The site on this DUF1090 family protein, from the Telluria group, poses a mixed chemical problem. Aromatic and aliphatic side chains lie among acidic and basic ones, on both helices and loops, so a binder has to cover nonpolar surface without stranding a charge. The binder here is a nanobody, numbered sequentially along its chain rather than by an antibody scheme.

Target sequence: MMQMKTLAVLACFMASGTTQASSATPKDVQAFIRNANACEHFAGEFDGSLSEKRQREIERSVVKHCQAAQKQLEQLSAKYKNDPRVSEIIRAQTNDSVTSFR

Starting nanobody: QVQLVESGGGLVQAGGSLRLSCAASGSIFNILSMGWYRQAPGKQRELVAAINRADKTYYADSVKGRFTISRDNAKNTVYLQMNSLKPGDTAVYYCNLHQLDGPRLESYWGQGTQVTVSS

The predicted pose of the binder on its target:
């Protein structure tokens, strides 16, 4: 009935051949991007067809990553407010799952 | 509190169609999924169809190809188009919504709408 979804790991980073060298994105912003992507990934995995155990696993992952991403977004937006290049990276990597999380 | 109001049920002959709607209102924060369950007399409630925030859908095997779930995010509404209805589809259909309120996963149910398929 309910069948296993392959363990959907957040490692679905797109092969982005257009990023400048990774040293051009500050490490604190890179950490935010990882949490923002995980937040969106796990929020998109949730549905009522999953076992109760899997639903709770996903819930915990959504809470963990979305809370972290929201806190980072707040801190990084302030930190880089006068750096247009980094601020644009933060904006471009921010998604609805992060911003709608309370 | 979230309130779910189902509509669109009724009596229909086998082979016919119905479209169910479910509108969510109230304290809506972070909807993860909405879906439709059904319960026939003397049977356990079963998941019929669901759609999550990534637009991934689920259908019970008994309804695949006949039922289609969709949603309208602007109205916080989910729909179930039911085609080629069979007497075995007769049940009360319930709307369900899962959302996150901070760290808390909440589940809400509608009052149900009767679907009766006559042969």
């Amino acid at each position: 009935m309910m069948q296993m979804k392959t363990l959907a790991v957040l490692a679905c980073f797109m092969a982005s051949g257009t990023t400048q060298a990774s040293s051009a994105t500050p490490k604190d912003v890179q950490a935010f991007i990882r949490n923002a992507n995980a937040c969106e990934h796990f929020a998109g995995e949730f549905d009522g067809s999953l076992s109760e155990k899997r639903q709770r696993e996903i819930e915990r992952s959504v809470v963990k990553h979305c809370q972290a991403a929201q806190k980072q977004l707040e801190q990084l937006s302030a930190k880089y407010k006068n750096d247009p290049r980094v601020s644009e990276i933060i904006r471009a990597q921010t998604n609805d799952s992060v911003t709608s999380f309370r | 509190q979230v309130q779910l109001v189902e509509s669109g049920g009724g009596l229909v002959q086998a082979g016919g169609s119905l479209r169910l709607s479910c509108a969510a209102s109230g304290s809506i924060f972070n909807i993860l999924s909405m879906g439709w369950y059904r319960q026939a007399p003397g049977k356990q409630r079963e998941l019929v169809a669901a759609i999550n925030r990534a637009d991934k859908t689920y259908y019970a095997d008994s309804v695949k190809g006949r039922f289609t779930i969709s949603r309208d995010n602007a109205k916080n509404t989910v729909y179930l188009q039911m085609n080629s209805l069979k007497p075995g589809d007769t049940a009360v259909y319930y709307c369900n919504l899962h959302q996150l309120d901070g760290p808390r996963l909440e589940s809400y149910w509608g009052q149900g709408t009767q679907v009766t398929v006559s042969s």

The starting design meets the target's loop from Glu45 to Leu50, the helices around Ala43, Val62 and Ser97, and the terminal Phe101 and Arg102. All structures and outcomes here come from computation, and none has been measured.

## Round 1: Arg53Met

In the binder's CDR2, Arg53 rests against target Ala43 and hydrogen-bonds to Ser97. Arg53Met is predicted to impair binding. The variant has no reliably modelled placement, but methionine cannot reproduce arginine's hydrogen bonding, which may explain the loss.

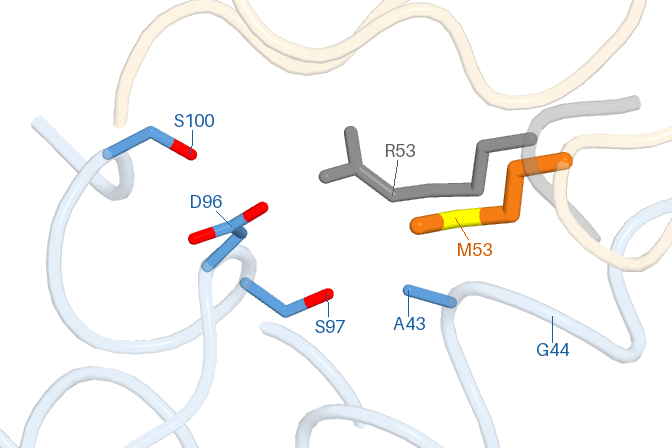
Arg53Met near Ala43, Gly44 and Ser97, with the old side chain gray, the new one orange and target residues blue. Only one of the repeated predictions is pictured each time, with dashes for its possible hydrogen bonds; the text follows the consensus of the predictions, so the two can differ.

## Round 2: Asn52Arg

The neighboring Asn52 hydrogen-bonds to the backbone of target Gly44 and Phe46. Taken on its own, Asn52Arg appears to favor binding strongly in the prediction, and it is carried forward. Arginine lies along target Glu45, Phe46 and Asp47 and forms a salt bridge with Asp47. Binder Ser33 and Ala50 also reach Asp47, and framework Leu47 meets target Gly48, although binder Ala54 leaves Gly44. A long, positive side chain seems well suited to this acidic loop.

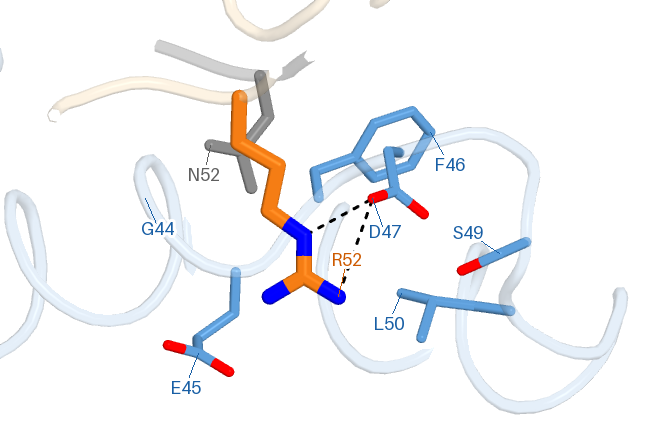
Asn52Arg beside target Gly44, Glu45, Phe46 and Asp47.

## Round 3: Leu32Tyr

Leu32, in CDR1, sits against target Ala43 and Phe46. Relative to the best design so far, Leu32Tyr is predicted to weaken the association greatly. No dependable pose emerges; the rigid ring and its hydroxyl may not fit a nonpolar space that accommodates leucine.

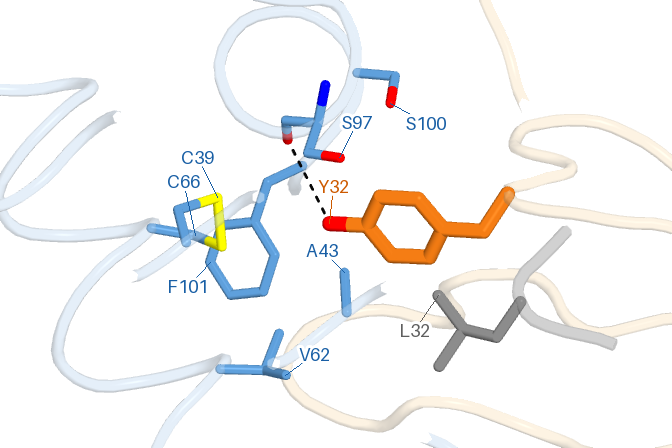
Leu32Tyr among target Ala43, Val62, Cys66 and Phe101.

## Round 4: Gly102Asn

The binder's Gly102, in CDR3, only grazes target Phe101 and Arg102. In simulations of the complex, the Gly102Asn variant is predicted to bind less favorably than the best design so far. Asparagine settles against both residues and makes a backbone hydrogen bond with target Arg102, but binder Pro103 loses Val63. The added contacts may come at the cost of a loop shape that glycine permits.

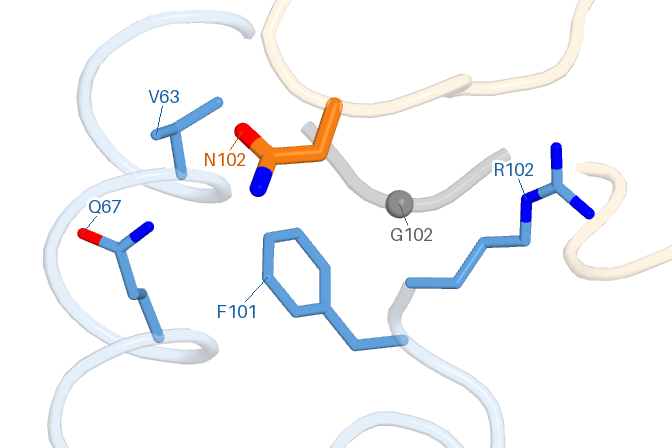
Gly102Asn near target Val63, Phe101 and Arg102.

## Round 5: Gly102Arg

The same glycine, at the edge of the target's terminus, now becomes arginine. Taken alone, the Gly102Arg variant is expected to bind far less tightly than the best design so far. Its placement is uncertain. Repulsion from target Arg102 could contribute, but the neutral asparagine also fared worse, which points to the loss of glycine itself.

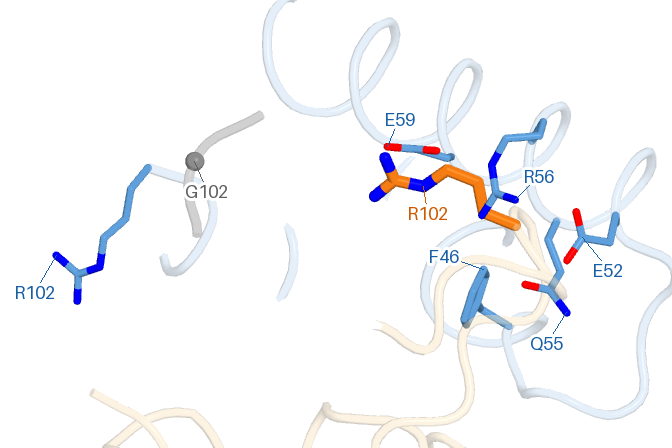
Gly102Arg laid onto the earlier design's pose, with target Phe46, Glu59 and Arg102.

## Round 6: Ser33Met

Ser33, in CDR1, lies against target Asp47. Ser33Met is expected to impair binding severely. The complex cannot be modelled with confidence, and a long nonpolar side chain may crowd the acidic loop.

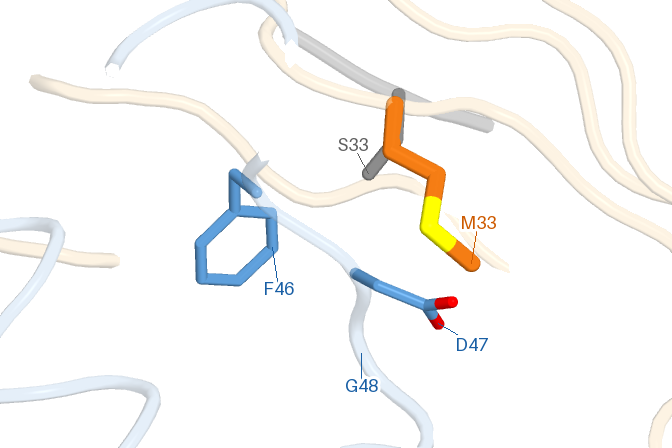
Ser33Met beside target Phe46, Asp47 and Gly48.

## Round 7: Ser33Val

Valine is a more compact replacement for the serine facing target Asp47. On its own, Ser33Val appears to disfavor binding strongly in the model. Again no trustworthy pose results. Both replacements are larger and less polar than serine, so size and polarity cannot be separated as causes.

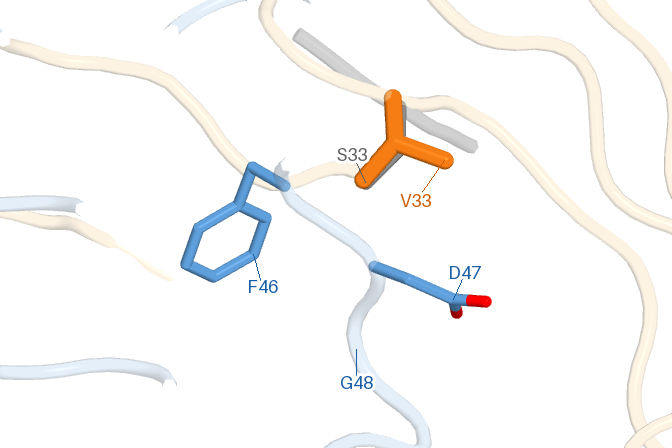
Ser33Val beside target Phe46, Asp47 and Gly48.

## Round 8: Gly102Ser

Serine adds only a small side chain where binder Gly102 brushes target Phe101 and Arg102. Against the best design so far, Gly102Ser greatly weakens the predicted association, and the binder finds no well-defined position. Since small, medium and large replacements all lose, the loop likely needs glycine's backbone freedom or its lack of a side chain.

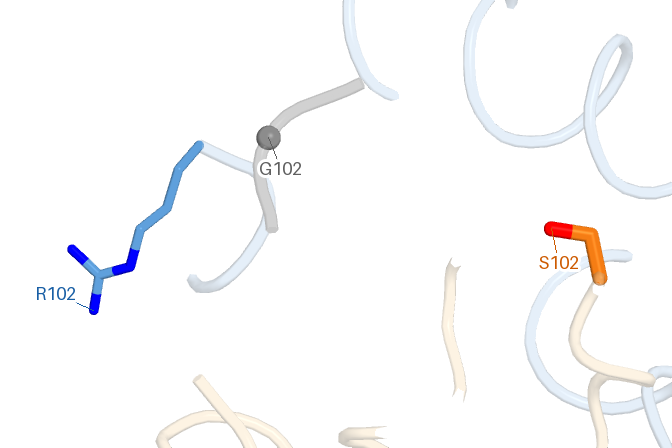
Gly102Ser laid onto the earlier design's pose, with target Arg102.

## Round 9: Pro103Gly

Next along CDR3, Pro103 leans on target Val63. In simulations, the Pro103Gly variant is predicted to bind more favorably than the best design so far, and it takes that design's place. Glycine only skims target Glu59, Val63, Phe101 and Arg102, so its contacts do not explain the gain. Removing proline's ring may let the loop settle more easily.

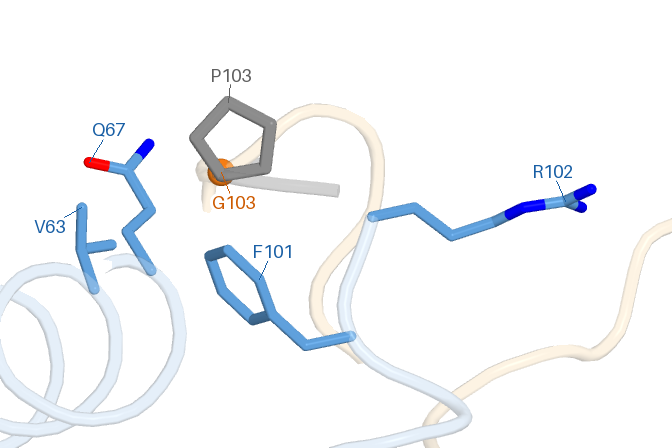
Pro103Gly near target Val63, Phe101 and Arg102.

## Round 10: Asn30Leu

Asn30, in CDR1, makes only glancing contact with target Ser100 and Phe101. The Asn30Leu variant is predicted to bind much more tightly than the best design so far, and the edit is kept. Leucine nestles against target Ala43, Ser97, Ser100 and Phe101. Elsewhere, binder Ser33 reaches Phe46, Ala54 regains Gly44 and Leu100 meets Val63. A nonpolar side chain plausibly fills a recess where an amide would be costly to bury.

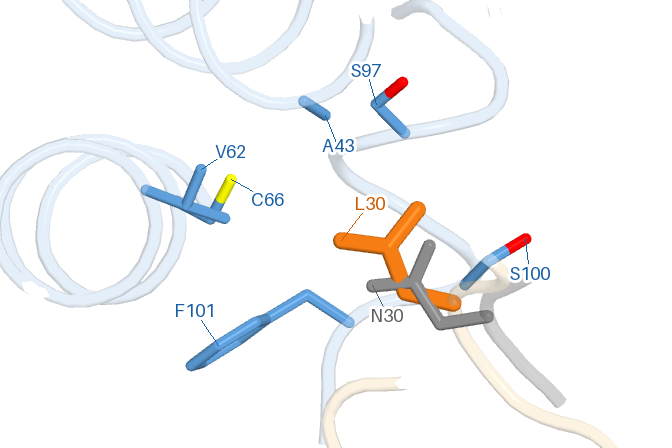
Asn30Leu among target Ala43, Ser97, Ser100 and Phe101.

## Round 11: Arg52Glu

Binder Arg52 now spans target Gly44 to Asp47, with salt bridges to Glu45 and Asp47. Arg52Glu is predicted to impair binding by a wide margin. Glutamate still touches Phe46 and Asp47 but brings its negative charge close to the aspartate's. Binder Ser33 and Ala50 lose Asp47, and Leu30 loses Ala43. Replacing attraction with repulsion is the likely cause.

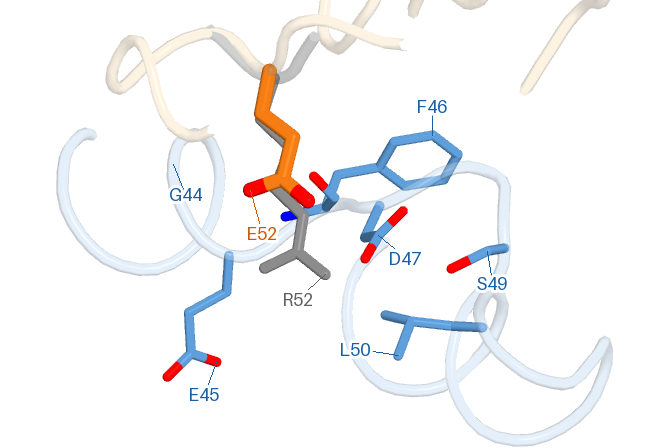
Arg52Glu beside target Glu45, Phe46 and Asp47.

## Round 12: Arg52Asn

This edit exchanges the same salt-bridging arginine for the original asparagine. Taken on its own, Arg52Asn appears to disfavor binding heavily in the prediction. The hydrogen bonds to the backbone of target Gly44 and Phe46 return, but binder Leu30 loses Ala43, Ser33 loses Phe46 and Leu47 loses Gly48. Avoiding repulsion thus seems insufficient: the loop apparently rewards arginine's charge and reach.

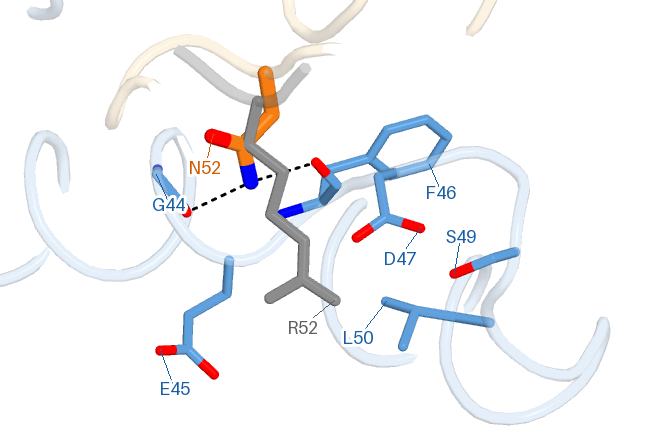
Arg52Asn beside target Gly44, Glu45, Phe46 and Asp47.

## Round 13: Arg104Ser

Arg104, in CDR3, has only marginal contact with target Glu59. Relative to the best design so far, Arg104Ser leaves the predicted association about the same and is not retained. Serine is equally peripheral, which suggests that the arginine gains little from the nearby acid.

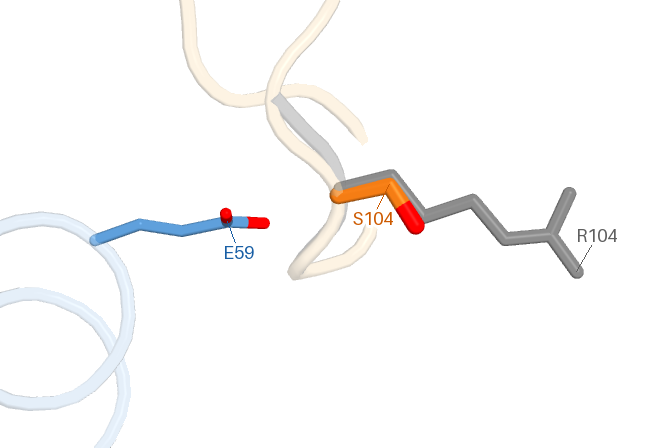
Arg104Ser near target Glu59.

## Round 14: Arg53Ile

Binder Arg53 still lies on target Ala43 and hydrogen-bonds to Ser97. In simulations, the Arg53Ile variant is computed to bind less favorably than the best design so far. Isoleucine touches Ala43 and Gly44 but loses the bond to Ser97, while binder Leu30 parts from Ala43, and Arg52 and Ala54 from Gly44. As with methionine, nonpolar bulk seems a poor substitute for a polar tip.

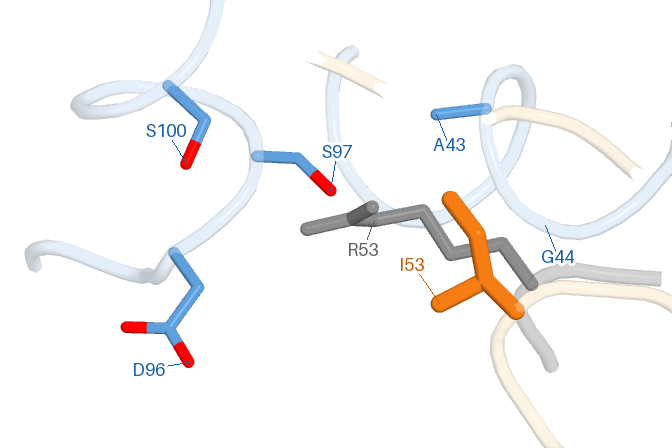
Arg53Ile near target Ala43, Gly44 and Ser97.

## Round 15: Ile28Leu

Ile28, in CDR1, has no persistent contact with the target. The Ile28Leu variant is expected to bind about as tightly as the best design so far, and isoleucine stays. Leucine also remains clear of the target, so the swap presumably has little to act on.

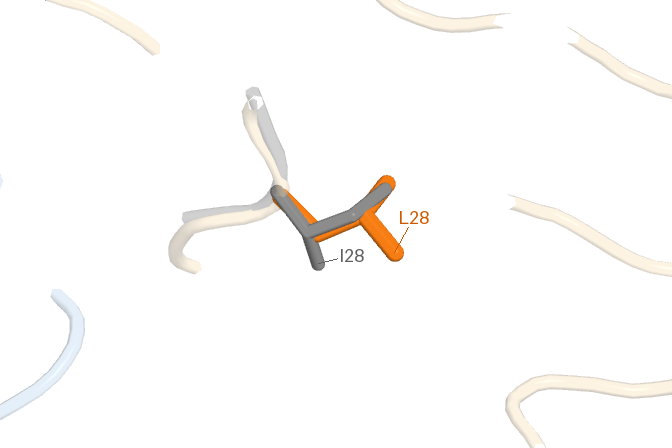
Ile28Leu, with no target residue close enough to be drawn.

## Round 16: His98Tyr

His98, in CDR3, rests on target Phe46. His98Tyr makes little difference to predicted binding and is not adopted. Tyrosine keeps that contact, although binder Ser33 loses its own with Phe46. Either ring seems able to serve here.

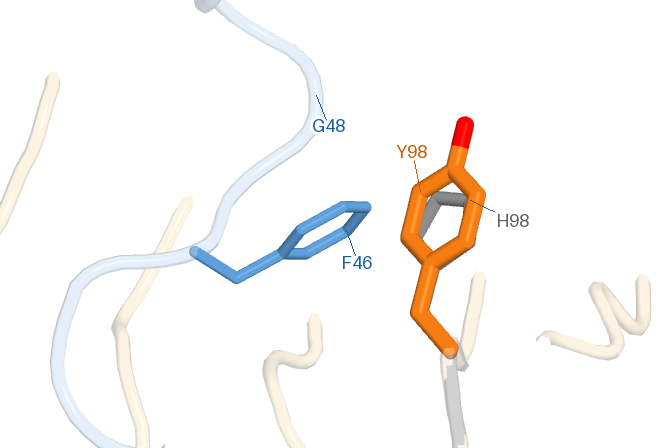
His98Tyr beside target Phe46 and Gly48.

## What the target asks of a binder

The best design overall carries Asn30Leu + Asn52Arg + Pro103Gly. It has a confidently modelled interface and is predicted to bind far better than the starting nanobody.

Final nanobody: QVQLVESGGGLVQAGGSLRLSCAASGSIFLILSMGWYRQAPGKQRELVAAIRRADKTYYADSVKGRFTISRDNAKNTVYLQMNSLKPGDTAVYYCNLHQLDGGRLESYWGQGTQVTVSS

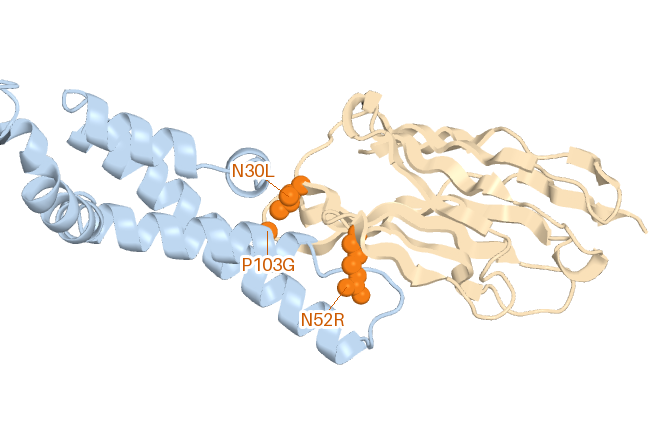
The whole final complex, with the target pale blue, the binder pale orange and the side chains that differ from the start as orange spheres.

The predictions favor arginine at binder position 52, paired with target Glu45 and Asp47, and leucine at position 30, against target Ala43 and Phe101. They also favor keeping Arg53 for its hydrogen bond to Ser97, Leu32 against Ala43 and Phe46, and the small, polar Ser33 beside Asp47.

In CDR3 they favor glycine at both 102 and 103, which in the final model make backbone hydrogen bonds with target Arg102. Binder Asp101 forms a salt bridge with that arginine and Phe29 rests against it, while Leu100 and Leu105 cover target Val62, Val63, Phe101 and Phe46; these binder residues were never varied. Positions 28, 98 and 104 tolerate the replacements tried.

The predictions argue against an acid or a short amide at binder position 52, nonpolar replacements at 33 or 53, tyrosine at 32, and adding a side chain at 102.